# Nanobody variants against Streptomyces PCQ3_73

The target was PCQ3_73 from Streptomyces, possibly a single domain of it: MATQPRKPWRVATITNGQHRSTDHATPSKAYARVTKLRQEIQAGCWDVSRITVHAWTDGIWSVYEDGLEKV

The starting nanobody, numbered sequentially rather than by an antibody scheme: QVQLVETGGGLVQPGGSLRLSCTASGYNRGFGFENWVRQAPGKGLEWLSGIDGFYGGTYYVDSVKGRFTISRDNAKNTLYLQMNSLQPDDTAVYFCARSVVGSRHGSKVYWGQGTQVTVSS

Computed backbone of the complex, before any changes:
């Protein structure tokens, strides 16, 4: 298996029409980031339109959960 | 039955270029995340690059940034890896690994059989 990265969790978004991402060491930290992003959407921040969590599993990245911008 | 087939490998001189392809059959829906991985002789697997199948966000290991470009063609259900400025250290078997979105806690991953890339004078 390929070597696991130090931050095997990723939150990926479309922000202001551009792909952005942040990497996290644990799922709890990734989902805390998701919570903050959802608050920005609820506050009327129209520049965050899509939220996806990726996870490193068995040597590759995969989508762990998609559609997280929806309530 | 989902099958992935890599093509485009071969022998190339240092400084040369190759484009690898990974075509899926038996699956008509989009993949959630798609990866390129390689294994050099006598070494373990090395993850190289990935693309989010829904948004097109791309990711690279630092050692290939600027030389390799991942892309996809949804109409052909094909994942690509454009490799430029190839050097002998890039010699390896290259695999694609493409996942579908499964449950909240996982996804199913499909692997190709690999294609050999050899960079030599």
């Amino acid at each position: 298996m390929a070597t696991q990265p130090r931050k095997p969790w990723r939150v990926a978004t479309i922000t202001n029409g551009q792909h952005r991402s942040t990497d996290h060491a644990t799922p709890s930290k990734a989902y805390a980031r998701v919570t903050k992003l959802r608050q920005e959407i609820q506050a009327g921040c129209w520049d965050v339109s899509r939220i996806t969590v990726h996870a490193w599993t068995d040597g590759i990245w995969s989508v762990y959960e998609d559609g997280l911008e929806k309530v | 039955q989902v099958q992935l087939v890599e093509t485009g490998g071969g022998l190339v001189q240092p400084g040369g270029s190759l484009r690898l392809s990974c075509t899926a059959s038996g699956y008509n829906r989009g993949f959630g995340f798609e990866n390129w991985v390689r294994q050099a002789p006598g070494k373990g697997l090395e993850w190289l690059s990935g693309i989010d199948g829904f948004y097109g966000g791309t990711y690279y290991v630092d050692s290939v940034k600027g030389r390799f470009t991942i892309s996809r063609d949804n109409a052909k259900n094909t994942l690509y890896l454009q490799m430029n400025s190839l050097q002998p250290d890039d010699t390896a078997v290259y695999f694609c690994a493409r996942s579908v979105v499964g449950s909240r806690h996982g996804s199913k991953v499909y692997w190709g059989q690999g294609t050999q890339v050899t960079v030599s004078s």

All structures and changes in binding described here were predicted, and none was measured.

## CDR1 and CDR2 against the target's strands

The first mutant was G57D, in CDR2, where the binder's glycine only grazed target His19. It scored below the starting design, which remained the current lead. Asp57 hydrogen-bonded to His19, and CDR3 picked up contacts with target Ser62, Val63 and Tyr64. However, binder Leu45 came away from target Met1 and Ala2, and binder Asp52 stopped packing against target His54. Those losses may have outweighed the gains.

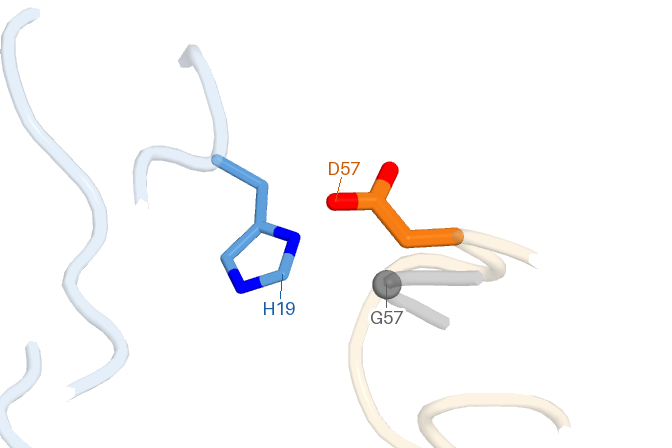
G57D beside target His19, with the old side chain in gray, the new one in orange and the target in blue. In every panel, a dashed line is a polar contact in that particular model; the text goes by what most predictions agree on, which may be fewer bonds.

F33H changed a CDR1 phenylalanine that lay against target His54, Trp61 and Ser62. The mutation was predicted to impair binding severely. No reliable bound arrangement emerged, so the histidine's contacts could not be read. Histidine is aromatic but smaller and more polar, which suggested that this patch needed a large, nonpolar ring.

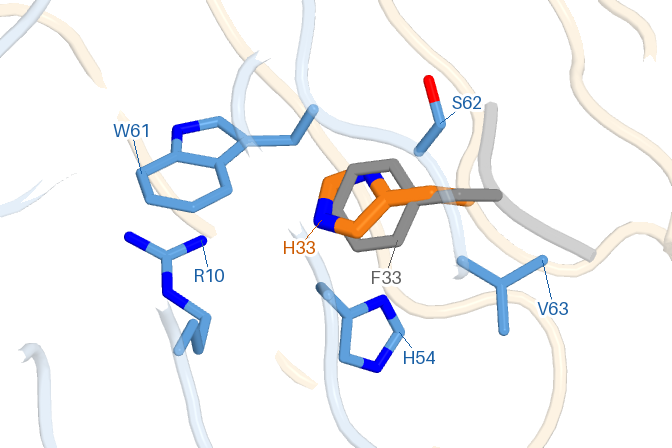
F33H among target Arg10, His54, Trp61, Ser62 and Val63.

G57E put a longer acid in place of the glycine at the edge of target His19. This mutant scored below the current lead. Glu57 rested against His19, and new contacts formed elsewhere with target Thr52, Ser62 and Val63, but binder Leu45 lost target Ala2 and binder Tyr59 lost target His54. As with aspartate, fitting in a side chain seemed to shift the rest of the interface unfavorably.

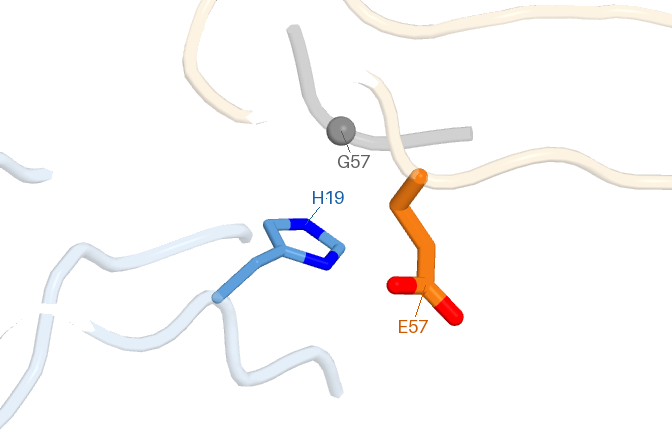
G57E next to target His19.

## CDR3 and CDR1 along target Thr57 to Val63

In CDR3, S99K replaced a serine that made only glancing contact with target Ser62 and Val63. It was predicted to improve binding, and the mutant became the current lead. Lys99 formed a salt bridge with target Asp58, hydrogen-bonded to target Thr57 and packed against Ser62. Binder Val109 also reached Asp58, while binder Val101 let go of target Val63. Lysine probably helped by carrying a positive charge out to an acidic loop residue that serine was too short to engage.

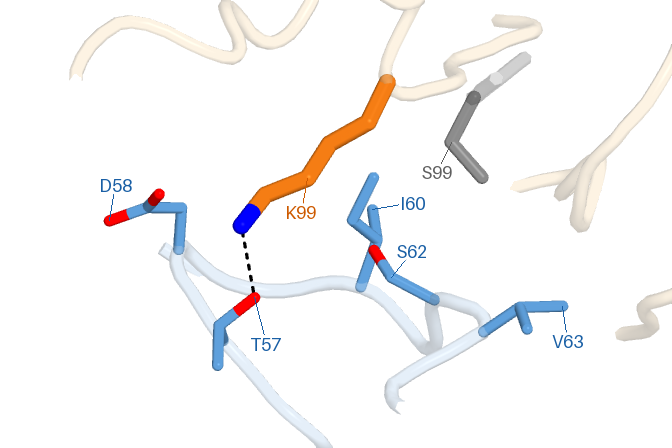
S99K with target Thr57, Asp58, Ile60, Ser62 and Val63.

N35V altered the CDR1 asparagine that sat against target Ile60 and hydrogen-bonded to the backbone of target Trp61. The mutant scored far below the current lead and could not be placed on the target with confidence. Valine might suit a neighboring isoleucine, but its side chain cannot form a hydrogen bond, and that was the likely cost.

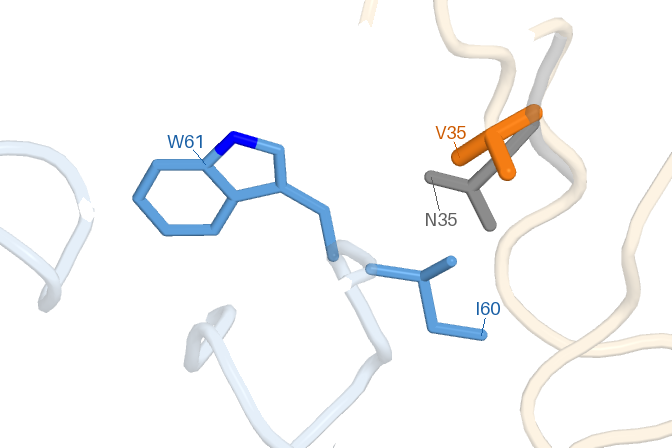
N35V overlaid on the earlier design's pose, near target Ile60 and Trp61.

## CDR2 around target His19, Arg50 and Asp66

G57Q introduced a neutral amide where the binder's glycine had brushed target His19. A large loss of binding was predicted. Gln57 both packed against His19 and hydrogen-bonded to it, while binder Lys99 lost its hydrogen bond to target Thr57. That loss may have contributed, but the contacts did not explain the size of the drop.

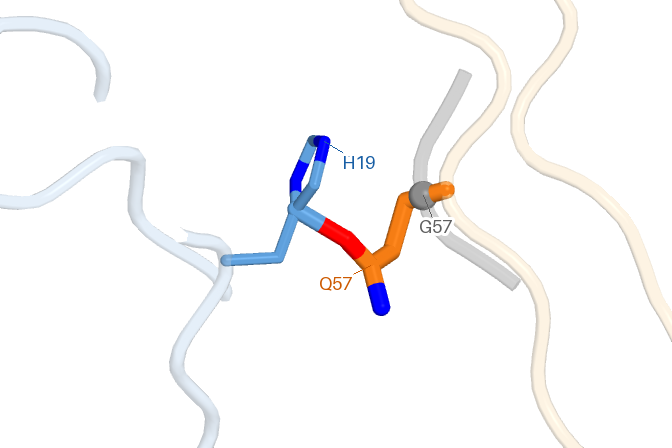
G57Q alongside target His19.

Y55E exchanged a CDR2 tyrosine that leaned on target Arg50 and hydrogen-bonded to both it and target Asp66. Predicted binding was essentially unchanged, and the current lead stayed. Glu55 lay against target Ile14 and Arg50, and binder Phe54 gained contact with Arg50 too. No salt bridge appeared despite the opposite charges, so the new packing may simply have offset the lost hydrogen bonds.

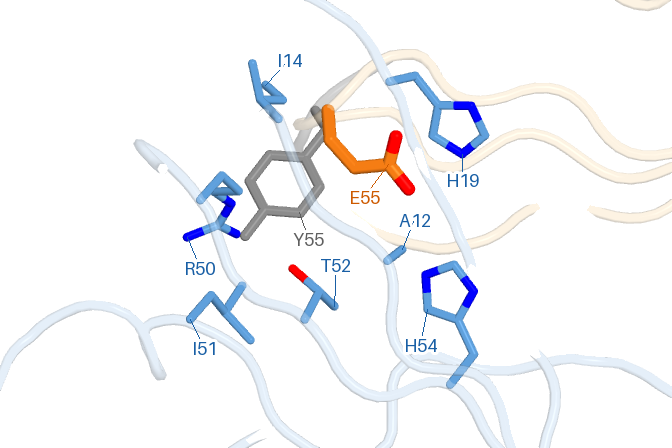
Y55E with nearby target residues, including Ile14, His19 and Arg50.

Y55R gave the same position a positive charge, again removing the tyrosine that bridged target Arg50 and Asp66. It scored about level with the current lead and was not carried forward. Arg55 formed salt bridges with target Asp66 and Glu69, but it also pressed against the like charge of Arg50. On this patch of mixed charge, attraction and repulsion plausibly cancelled.

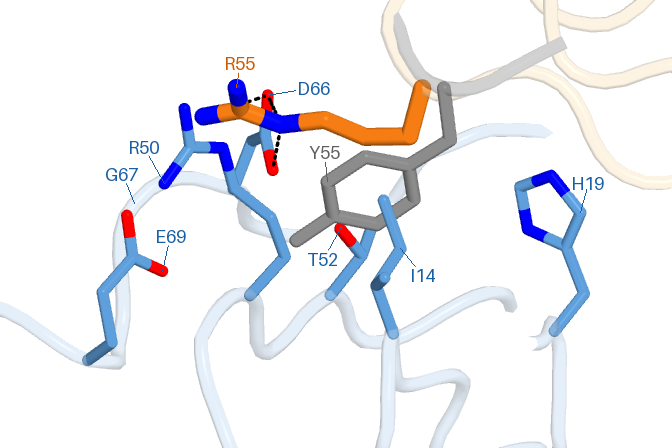
Y55R with target residues including Arg50, Asp66 and Glu69.

Next door, F54N replaced a phenylalanine that was only in marginal contact with target Asp66. The mutant scored above the current lead and took its place, carrying both S99K and F54N. Asn54 merely skirted target Arg50 and Asp66, so direct contacts did not account for the gain. A small polar residue may have suited these charged surroundings better than a hydrophobic ring with little to cover.

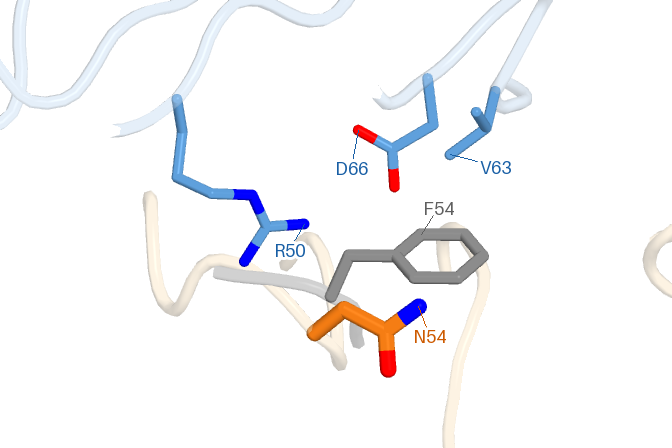
F54N near target Arg50, Val63 and Asp66.

## The patches at target Trp61 and Ile14

N35F put an aromatic ring in place of the binder asparagine that touched target Ile60 and bonded to the backbone of target Trp61. It was predicted to impair binding greatly, and no dependable pose was found. Phenylalanine could not supply the hydrogen bond, and its bulk may also have crowded the site.

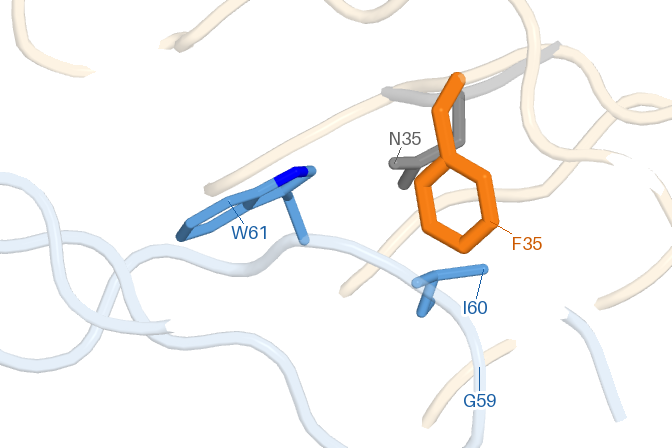
N35F superimposed on the earlier design's pose, with target Gly59, Ile60 and Trp61.

Y55N shortened the CDR2 tyrosine, which in the current lead lay across target Ala12, Ile14 and Arg50. The mutation made no appreciable difference to predicted binding, and tyrosine was retained. Asn55 settled against target Ile14 and His19, with a backbone hydrogen bond to the latter. Since an acid, a base and an amide had all been tolerated, this position appeared able to find alternative partners for quite different side chains.

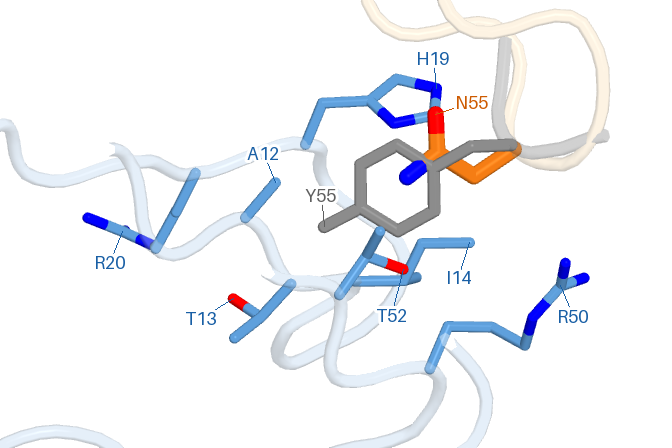
Y55N with target residues including Ala12, Ile14, His19 and Arg50.

N35S placed a smaller polar residue where the binder's asparagine met target Ile60 and the Trp61 backbone. This mutant scored far below the current lead, with no trustworthy model of the complex. Serine can form hydrogen bonds but may have been too short to make this one. Together with valine and phenylalanine, it suggested that both the reach and the amide chemistry of asparagine mattered.

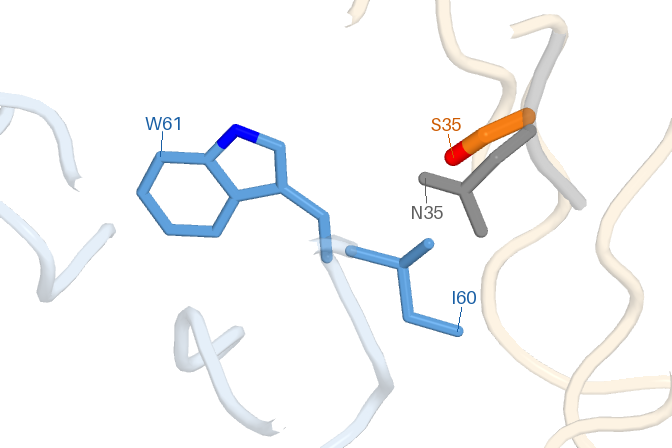
N35S mapped onto the earlier design's pose, beside target Ile60 and Trp61.

## Side chains facing target Arg10 and Asp58

Y59E swapped out the CDR2 tyrosine that packed against target Arg10 and His54. Binding was predicted to be much impaired. Glu59 stayed against Arg10, formed a salt bridge with it and hydrogen-bonded to target Ser21, but neither it nor binder Asp52 now packed against His54. Charged groups pay a price for shedding water, and the new polar contacts apparently could not replace a broad aromatic face.

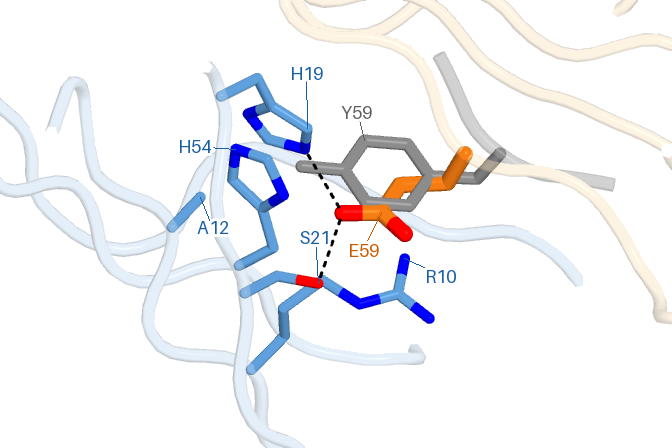
Y59E with target Arg10, Ala12, His19, Ser21 and His54.

Y59L offered a branched hydrophobic side chain instead of the ring lying on target Arg10 and His54. It scored far below the current lead, and its position on the target was uncertain. Hydrophobicity alone seemed insufficient, perhaps because leucine lacks the flat surface that pairs well with arginine.

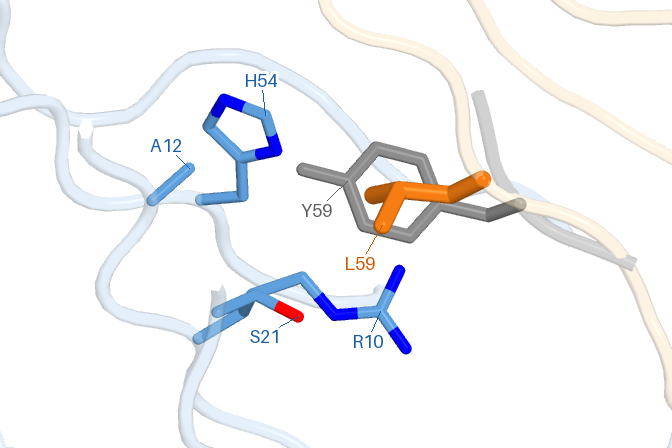
Y59L near target Arg10, Ala12, Ser21 and His54.

In CDR3, V109W enlarged a valine that touched target Asp58 and Ile60. The mutation was predicted to impair binding sharply. Trp109 packed against target Thr57 and Ile60 and hydrogen-bonded to Asp58, while binder Lys99 lost both its salt bridge to Asp58 and its hydrogen bond to Thr57. The large indole probably displaced the lysine from partners that it had served better.

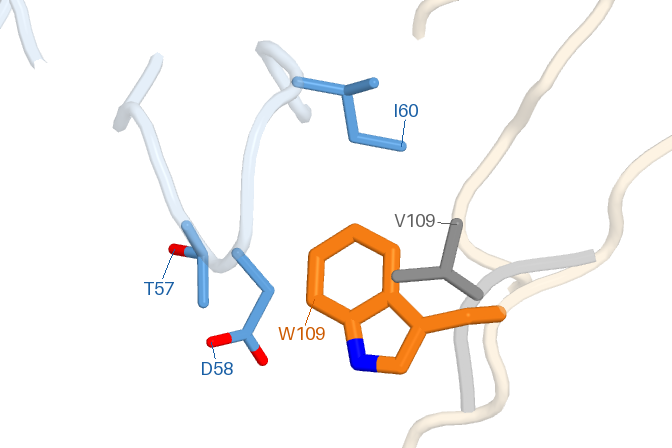
V109W beside target Thr57, Asp58 and Ile60.

## CDR2 across target Arg10, His19 and His54

Y59H substituted a smaller ring for the binder tyrosine on target Arg10 and His54. It scored on a par with the current lead and was not adopted. His59 kept the contact with Arg10, and binder Tyr55 took over packing against His54. Set beside glutamate and leucine, histidine suggested that a flat aromatic ring was the important feature here.

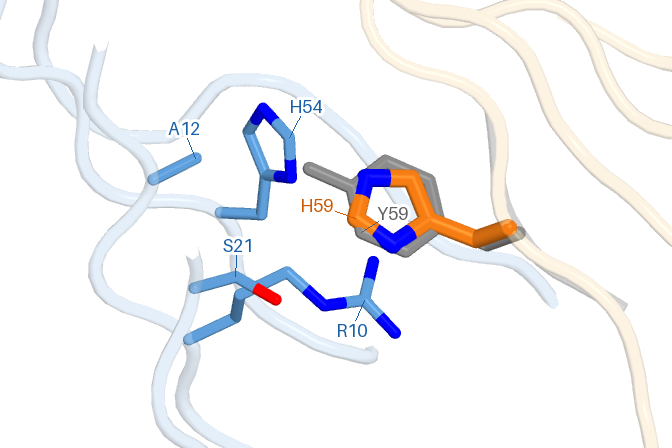
Y59H with target Arg10, Ala12, Ser21 and His54.

G57D was then made in the lead carrying S99K and F54N, where the binder's glycine still only skimmed target His19. The mutant scored above the current lead and replaced it. Asp57 packed against His19 and formed a salt bridge with target Arg50, and binder Asp52 gained its own salt bridge to that arginine.

The same mutation had been predicted to impair binding in the starting design. Neither that mutant nor G57E or G57Q had paired position 57 with Arg50, so a side chain here may have paid off only when it engaged the arginine. Nearby F54N could have made room for this, but the two backgrounds also differed by S99K, and no G57D mutant separated their effects.

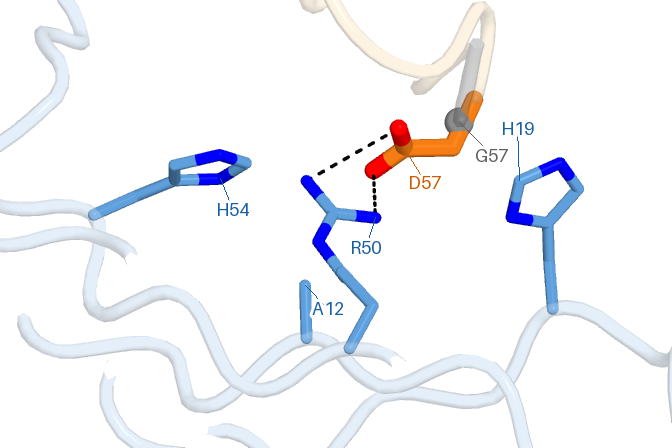
G57D with target Ala12, His19, Arg50 and His54.

## The interface as a whole

The best design combined F54N, G57D and S99K, and it scored far above the starting nanobody in predicted binding.

Its sequence was: QVQLVETGGGLVQPGGSLRLSCTASGYNRGFGFENWVRQAPGKGLEWLSGIDGNYGDTYYVDSVKGRFTISRDNAKNTLYLQMNSLQPDDTAVYFCARKVVGSRHGSKVYWGQGTQVTVSS

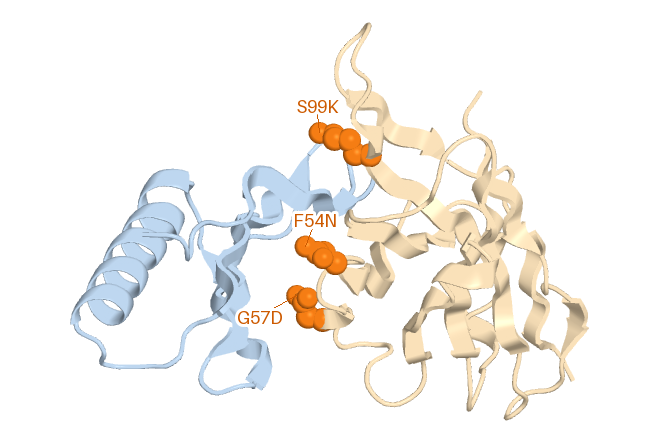
The whole final complex, with the target in pale blue, the binder in pale orange and the side chains that differ from the start as orange spheres.

The predictions favored a binder that covered the target's strands around His54 and Ile60 to Ser62. In CDR1, that meant phenylalanine at position 33 and an asparagine at 35 bonded to the backbone of target Trp61. In CDR2, position 59 did best with a ring, either tyrosine or histidine, against target Arg10. Binder Trp47 lay on target Trp56 and Trp61, binder Ala97 and Trp111 on target Ile60, and binder Leu45 on the target's N-terminus, though none of these was varied.

Around this core, the predictions favored complementary charges. Binder Lys99 paired with target Asp58, with a compact Val109 leaving it room. Binder Asp52 and Asp57 paired with target Arg50, although Asp57 helped only in the design that already had Asn54 and Lys99. Binder position 54 preferred asparagine to phenylalanine, while position 55 accepted every replacement tried.

The predictions argued against replacing binder Asn35, putting histidine at 33, removing the ring at 59 or placing tryptophan at 109. They also disfavored glutamate and glutamine at 57 in the backgrounds tried. New hydrogen bonds and salt bridges were favored mainly when the core packing and the binder's other polar contacts stayed in place.